# Nanobody variants against a DUF3168 domain-containing protein

The nanobody covers a surface of helices and loops on a DUF3168 domain-containing protein from Alphaproteobacteria. A helix near the target's N-terminus runs into a long loop region with exposed backbone groups, and a second helix offers small, nonpolar and charged residues nearby.

Target sequence: MTSLVVYDAVRSRIETQWTATPIAWPNEPLTLPVEGTAGFDGCFVALEFDGRLFGQASIGAPDDQRWDEAGTVWAHVMAPAGSGERVQRGHAVAFVDLFRGQEIGAIEFQDCEIGPGGPDEDGSWWRISVRIEFTRQA

Starting nanobody sequence: ELQLVESGGGLVQAGGSLTVSCAASGFIFHINNMGWSRQAPGKERELVAYISFTGYTEYEDTVKGRFTISRDNAKNTLYLQMNSLKPEDTAMYYCARRDFRRGLRYYWGQGTQVTVSG

A model of the two together, with the target as the first chain:
Amino acid sequence: MTSLVVYDAVRSRIETQWTATPIAWPNEPLTLPVEGTAGFDGCFVALEFDGRLFGQASIGAPDDQRWDEAGTVWAHVMAPAGSGERVQRGHAVAFVDLFRGQEIGAIEFQDCEIGPGGPDEDGSWWRISVRIEFTRQA
Amino acid sequence: ELQLVESGGGLVQAGGSLTVSCAASGFIFHINNMGWSRQAPGKERELVAYISFTGYTEYEDTVKGRFTISRDNAKNTLYLQMNSLKPEDTAMYYCARRDFRRGLRYYWGQGTQVTVSG
């Protein structure tokens, strides 16, 4: 479970910096541009948050006495099936750039990985998932 | 705070060339889609040229082959090279940041005037 501190910081960064696609937030409606909108490539990014709070001395030095959090922000780059991956991977790389090498407050962003492509459950979308790891000392 | 500051406008003779530029700040330029719009007196603002952050470009039909949009991500600067200018190209030219987060929205700068004399 990702903390509100991490959720709010990540959301604020995306909402202030990312304009290239619509964003699907967990349990919120998605608004797509009207079909045929000039310059819109059909992609959107769906966010998913996963994390856990560590007890004392669970990250870094064995005898650390702080409360820590580690987890993953998933950014699933979605494109209509049959669109090819070039544009979609461009979005994935750009999404990594939001967080690569960044510290936001006490949050440190670690490895970012771009996964292999694949169809979604009903085949209407091709999904490329970006895995963004983070740590935070509370 | 987001800022788009256009420059390079001026008076030019028909058939001439001019480059306008836009200095951008307050956002991560290299992951944003950008464009140029223009508004002539008594007309609605229209998108003239578009460039995605991946380098894909589109142009309004009446400027194709004459105008070239480009970007320098290291300088956070957008350019519009305008060649073979015509009097009908006279307009206020606006740098635009396109925003697809919730439908389609634009953010514009203050503009730079381009006047083409016949």
């Amino acid at each position: 479970m990702t903390s509100l501190v991490v959720y709010d910081a990540v959301r604020s960064r995306i909402e202030t910096q990312w304009t290239a696609t619509p964003i699907a937030w967990p349990n919120e409606p998605l608004t797509l541009p009207v079909e045929g909108t000039a310059g819109f490539d059909g992609c959107f990014v769906a966010l998913e948050f996963d994390g856990r709070l560590f007890g004392q001395a669970s990250i870094g030095a064995p005898d650390d006495q702080r409360w820590d959090e580690a987890g993953t922000v998933w950014a699933h780059v979605m494109a209509p099936a049959g669109s090819g991956e070039r544009v979609q991977r461009g979005h994935a790389v750009a999404f990594v750039d939001l967080f690569r090498g960044q510290e936001i407050g006490a949050i440190e962003f670690q490895d970012c990985e771009i996964g292999p492509g694949g169809p979604d459950e009903d085949g209407s979308w091709w999904r490329i998932s970006v895995r963004i790891e983070f740590t935070r000392q509370a | 705070e987001l800022q788009l500051v256009e420059s390079g406008g001026g008076l030019v003779q028909a058939g001439g060339s001019l480059t306008v530029s836009c200095a951008a700040s307050g956002f991560i330029f290299h992951i944003n889609n950008m464009g140029w719009s223009r508004q002539a007196p008594g007309k609605e603002r229209e998108l003239v040229a578009y460039i995605s952050f991946t380098g894909y470009t589109e142009y309004e039909d009446t400027v194709k082959g004459r105008f070239t949009i480009s970007r320098d991500n290291a300088k956070n600067t957008l350019y519009l090279q305008m060649n073979s200018l015509k009097p009908e190209d006279t307009a206020m030219y606006y740098c635009a940041r396109r925003d697809f987060r919730r439908g389609l929205r634009y953010y514009w700068g203050q503009g730079t005037q381009v006047t083409v004399s016949g």

The structures and binding effects described here, however plausible, are computed rather than measured. Numbering is sequential along each chain and follows no antibody scheme. All edits are to the binder, and each variant is made from and compared with the incumbent, the best design up to that point.

## The binder's loops around target Thr19 and Ala20

The first variant has serine in place of Asn32 and aspartate in place of Tyr56. It is predicted to bind better and becomes the incumbent. Ser32 gives up the asparagine's hydrogen bond to target Thr19, but binder Arg97 now bonds to that threonine and to the backbone of target Gln17, perhaps because serine leaves it room. Asp56 just reaches target Arg86, a suitable partner for its charge, whereas the tyrosine has no lasting contact. Either edit could account for the gain.

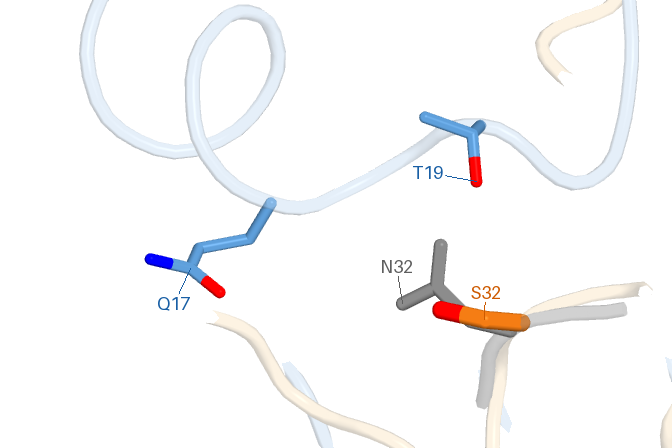
Serine in place of Asn32, near target Gln17 and Thr19, with the old side chain gray, the new one orange and target residues blue. Dashes in these pictures mark polar contacts in a single prediction; the text follows the consensus of the predictions, so the two can differ.

Combining leucine in place of Tyr50, serine in place of Asp99 and aspartate in place of Arg101 is expected to reduce affinity sharply, and the incumbent stands. Leu50 rests on target Ala38 without the tyrosine's hydrogen bond to the backbone of target Gly39, while Ser99 preserves the contact with target Thr19. Asp101 loses the arginine's bonds to the backbone of target Glu15 and Trp18 and puts a negative charge beside that glutamate. Repulsion plausibly contributes, although its effect is not isolated.

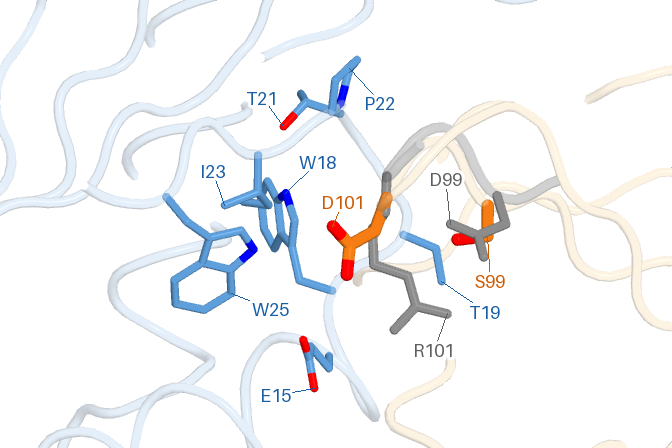
Aspartate in place of Arg101 and serine in place of Asp99, with target Glu15, Trp18, Thr19 and Ile23.

With tyrosine in place of Phe27, asparagine in place of Arg98 and isoleucine in place of Arg101, the nanobody is predicted to bind far worse, so none is kept. No reliable bound structure emerges to explain this. In the incumbent, Phe27 grazes target Gln17, Arg98 bonds to target Thr19 and Ala38, and Arg101 supplies hydrogen bonds that an isoleucine side chain cannot make.

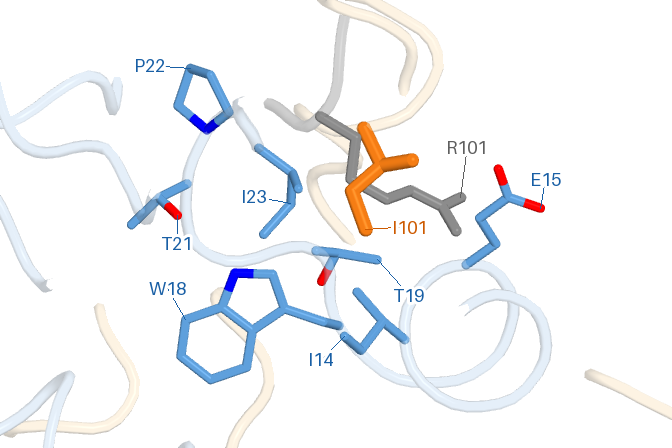
Isoleucine in place of Arg101, with target Glu15, Trp18, Thr19 and their neighbors.

Leucine in place of Asn33 is expected to enhance affinity and is carried forward. This CDR1 position goes from brushing target Ala20 to packing against it, a reasonable match of nonpolar groups. Elsewhere, binder Ile31 gains contact with target Leu98, and binder Arg97 loses its hydrogen bond to target Thr19.

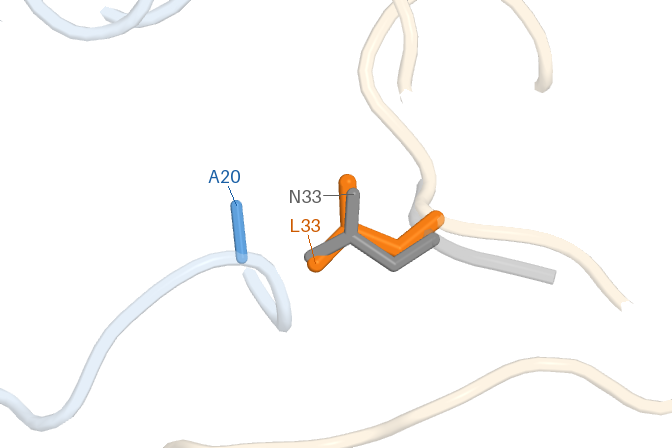
Leucine in place of Asn33, beside target Ala20.

A variant carrying leucine in place of Phe27 and phenylalanine in place of Tyr50 is predicted to bind much worse and is set aside. The original residues lie by target Gln17 and Gly39, respectively. Both edits are chemically modest, removing an aromatic ring at one site and a hydroxyl at the other, but the modelled complex is too uncertain for its contacts to explain the loss.

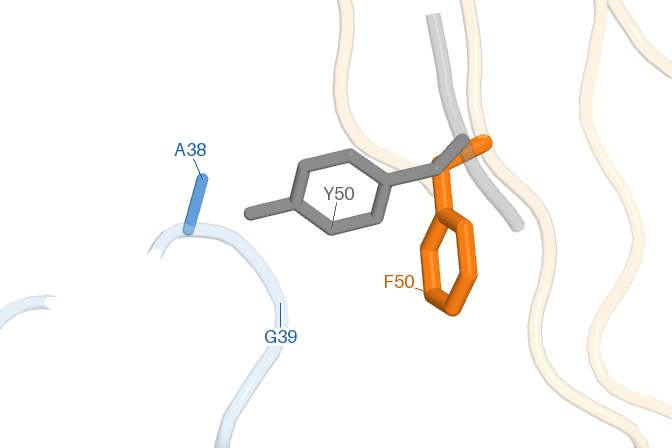
Phenylalanine in place of Tyr50, with target Ala38 and Gly39.

## The target helices and the adjoining loop

Together, leucine in place of Phe53, valine in place of Thr54 and valine in place of Arg98 are expected to enhance affinity, and all three enter the incumbent. Leu53 keeps the phenylalanine's contacts with target Gly90 and Ala94, though not those with Ala20 and His91. Val54 turns glancing contacts into packing on target Gly90 and a hydrogen bond from its own backbone to target Arg86. Aliphatic side chains may fit well over this small-residue patch of helix. Val98 retains a backbone bond to target Thr19 but loses the bond to target Ala38, while binder Glu58 and Phe100 both gain contact with target Gly39. No single edit can be credited.

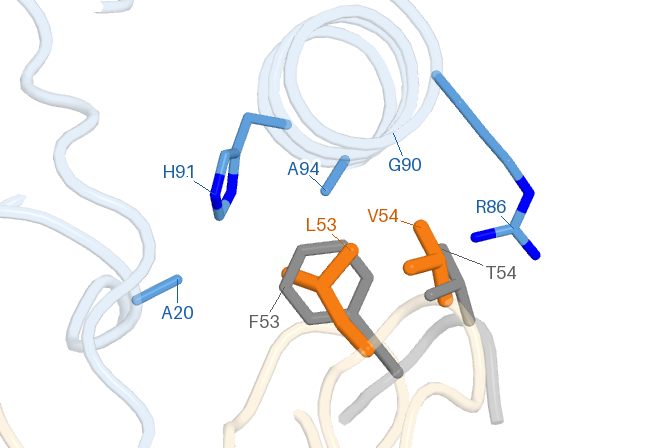
Leucine in place of Phe53 and valine in place of Thr54, with target Arg86, Gly90, His91 and Ala94.

Tyrosine in place of Ser32 is expected to reduce affinity greatly, so serine stays. The ring lies against target Gln17 and Thr19, and the tyrosine bonds to the Gln17 backbone. However, binder Arg97 loses its hold on those same residues, and binder Ile28 no longer packs against the glutamine. The bulky side chain appears to displace interactions worth more than its own.

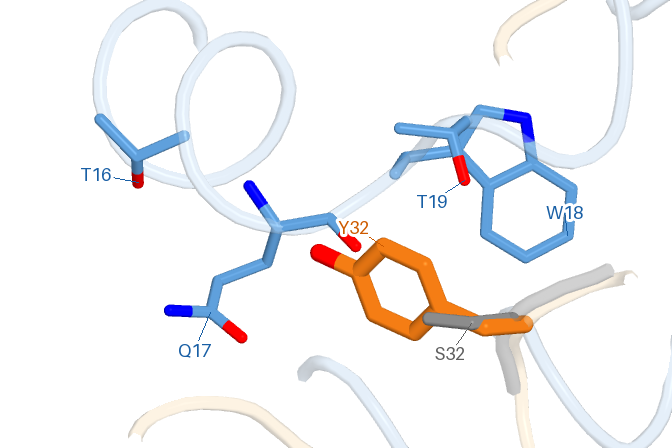
Tyrosine in place of Ser32, with target Thr16, Gln17, Trp18 and Thr19.

The next variant has serine in place of His30, phenylalanine in place of Ile31 and methionine in place of Phe100. It is predicted to bind far worse, leaving the incumbent unchanged. Ser30 lacks the histidine's hydrogen bond to target Asp97. Phe31 still meets target Ala94 and Leu98 but trades target Trp18 for Asp97. Met100 preserves most of the phenylalanine's contacts, missing target Pro33. Any of these losses could matter.

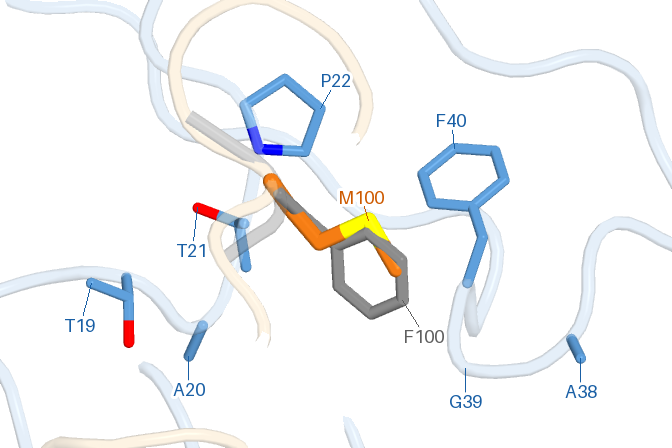
Methionine in place of Phe100, with target Thr19, Ala20, Thr21, Pro22, Gly39 and Phe40.

Serine in place of Phe27, paired with leucine in place of Ile28, gives a nanobody that is predicted to bind worse and is not retained. Ser27 has no persistent target contact, and Leu28 only skims target Gln17, where the isoleucine both packs and forms a backbone hydrogen bond. CDR1 seems less well seated on the end of the helix.

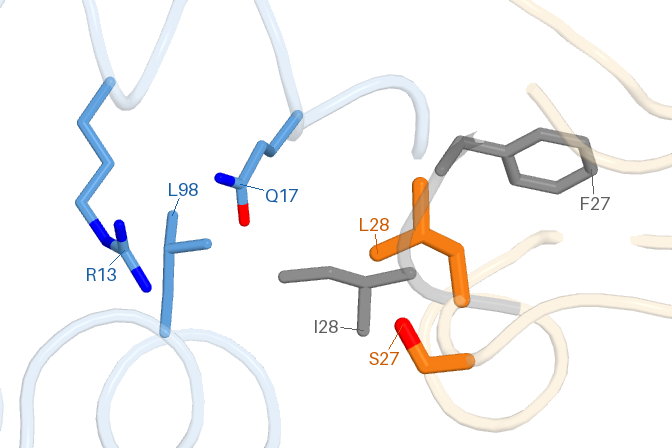
Leucine in place of Ile28 and serine in place of Phe27, with target Arg13, Gln17 and Leu98.

## The target surface from Glu15 to Phe40

Glutamine in place of Tyr50 with tyrosine in place of Arg101 is expected to leave affinity about the same, and the incumbent remains. Gln50 lacks the hydrogen bond to target Gly39. Tyr101 exchanges the arginine's bonds to the target backbone for bonds to target Glu15 and Trp25, and it lies against target Ile23. Binder Arg102 swaps its salt bridge with target Glu15 for a bond to that residue's backbone. The gains and losses may roughly cancel.

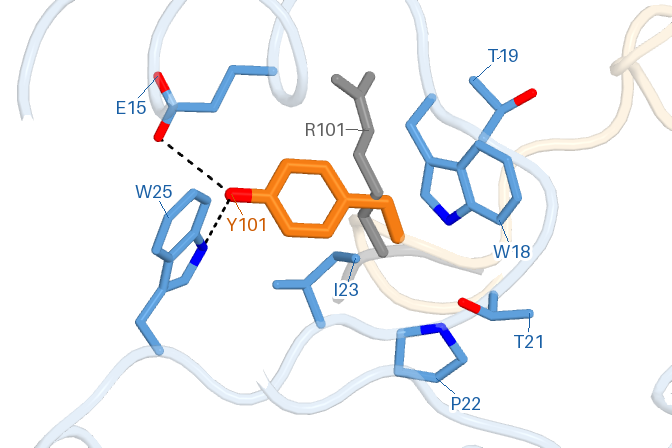
Tyrosine in place of Arg101, with target Glu15, Trp18, Ile23 and Trp25.

With asparagine in place of Leu33, threonine in place of Tyr50 and histidine in place of Arg101, the design is predicted to bind better and takes over as incumbent. Asn33, the starting residue, has only a light contact with target Ala20, and Thr50 gives up the bond to target Gly39. His101 keeps a bond to the backbone of target Trp18, nestles against target Ile14, Glu15 and Ile23, pairs backbones with that Ile23, and bonds to target Trp25. Binder Leu104 also reaches target Thr37. The histidine's contacts are conspicuous, but they do not establish which edit is responsible.

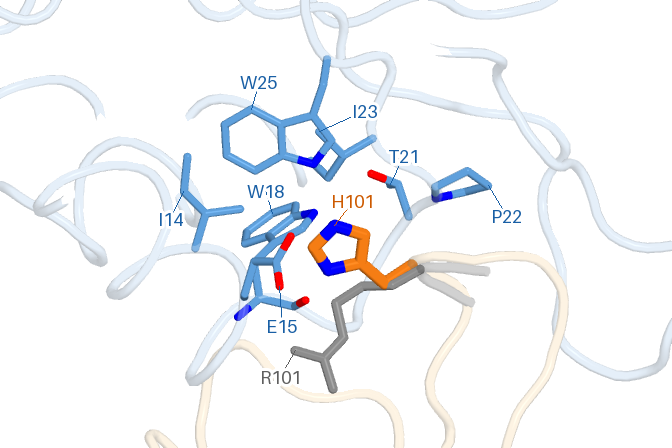
Histidine in place of Arg101, with target Ile14, Glu15, Trp18, Ile23 and Trp25.

On its own, threonine in place of Phe27 is expected to reduce affinity substantially, and phenylalanine is kept. Both residues merely graze target Gln17, yet binder Ile28 loses its backbone bond to that glutamine, and binder Glu58 and His101 lose interactions farther away. Phe27 may therefore act indirectly by supporting the shape of CDR1, which would fit the other variants edited here.

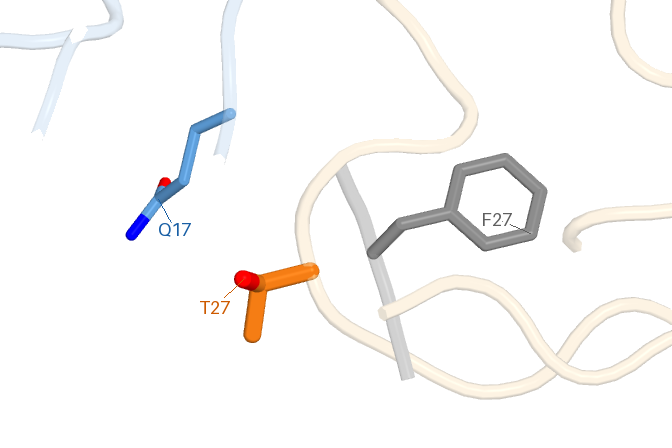
Threonine in place of Phe27, near target Gln17, with the old binder laid onto the new pose.

A variant with aspartate in place of Asn33 and arginine in place of Glu58 is predicted to bind worse, and neither edit is adopted. Asp33 loses the faint contacts with target Ala20 and Gly39. Arg58 still touches target Ala38 but does not bond to the backbone of target Gly39, possibly because that site needs an acceptor such as glutamate. Binder Phe100 also loses contact with target Pro22 and Pro33.

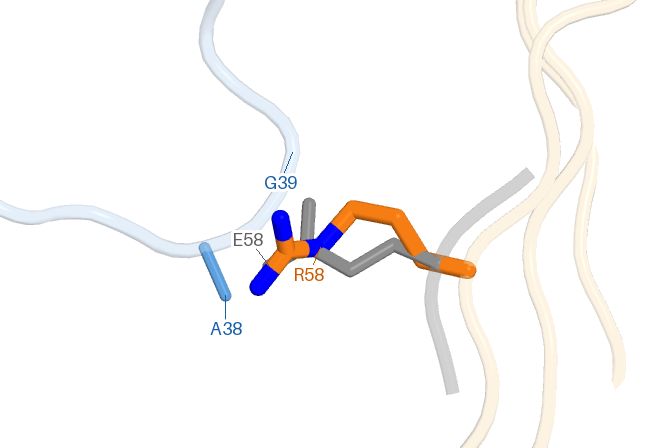
Arginine in place of Glu58, with target Ala38 and Gly39.

Introducing asparagine in place of Phe100 and asparagine in place of Gly103 is expected to reduce affinity, so the incumbent holds. Asn100 keeps the backbone pairing with target Thr19 and adds bonds to the backbone of target Ala20 and Gly39, but it sheds much of the ring's packing, including that on target Pro22 and Pro33. Asn103 loses the glycine's backbone pairing with target Thr31. The new polar bonds apparently do not make up for these losses.

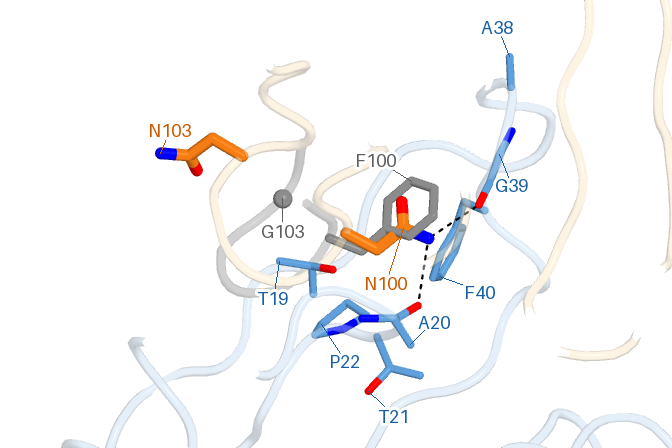
Asparagine in place of both Phe100 and Gly103, with target Thr19, Ala20, Thr21, Gly39 and Phe40.

With arginine in place of His101, the nanobody is predicted to bind about equally well, and histidine remains. Arginine resumes its bonds to the backbone of target Glu15 and Trp18 and gives up target Ile14, Ile23 and Trp25. The two arrangements seem comparable, which suggests that histidine alone does not explain the gain in the variant that introduces it.

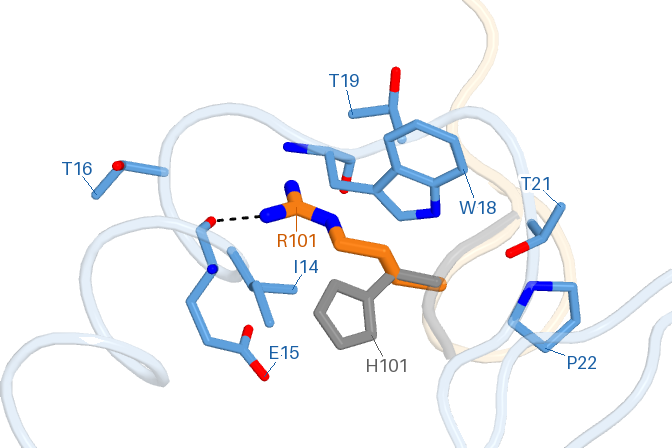
Arginine in place of His101, with target Ile14, Glu15, Trp18 and Thr19.

Phenylalanine in place of His101 is expected to reduce affinity by a wide margin and is not carried forward. The ring only brushes target Thr21, with none of the histidine's hydrogen bonds, and neighboring binder Phe100 loses contact with target Thr21 and Pro33. An aromatic ring appears insufficient here without a group that can donate a hydrogen bond.

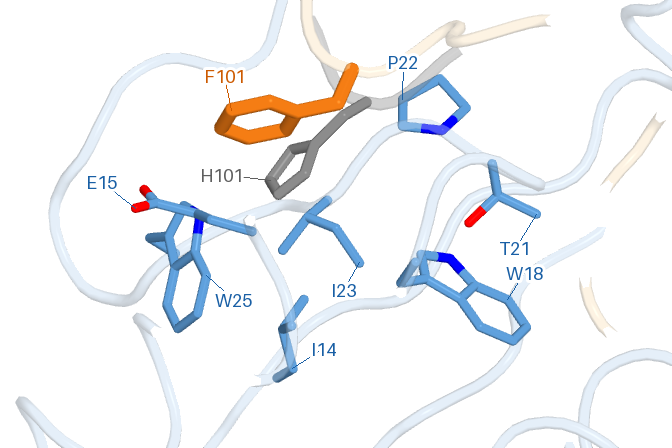
Phenylalanine in place of His101, with target Glu15, Trp18, Thr21, Ile23 and Trp25.

## The interface as a whole

The best design of the series differs from the start at Ser32, Thr50, Leu53, Val54, Asp56, Val98 and His101. It is predicted to bind far better than the starting nanobody, and its interface is modelled with confidence.

Final nanobody sequence: ELQLVESGGGLVQAGGSLTVSCAASGFIFHISNMGWSRQAPGKERELVATISLVGDTEYEDTVKGRFTISRDNAKNTLYLQMNSLKPEDTAMYYCARVDFHRGLRYYWGQGTQVTVSG

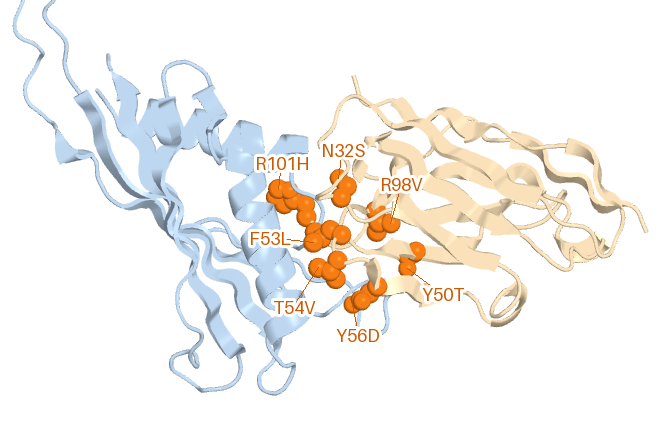
The whole final complex, with the target pale blue, the binder pale orange and the side chains that differ from the start as orange spheres.

The predictions favor a CDR3 that pairs its backbone with target Thr19, Ile23 and Thr31. Binder position 100 suits a broad nonpolar ring, and glycine is retained at 103. Position 101 suits a hydrogen-bond donor: histidine and arginine are comparable, and tyrosine is tolerated in combination. Binder Arg97 holds target Gln17 and Thr19, apparently helped by a small residue at 32, while binder Arg102 forms a salt bridge with target Glu15.

In CDR1, the predictions favor keeping Phe27 despite its slight contact, along with nonpolar Ile28 and Ile31 and the bond from His30 to target Asp97. In CDR2, they favor aliphatic residues at 53 and 54 over target Gly90, aspartate at 56 for a salt bridge with target Arg86, and glutamate at 58 by target Gly39, although these preferences rest on combined edits. Tyrosine at 50 appears dispensable.

The predictions argue most clearly against replacing binder Phe27, crowding position 32 with a large ring, or placing a purely nonpolar side chain at 101. With less certainty, they also disfavor a negative charge at 101, where it faces target Glu15.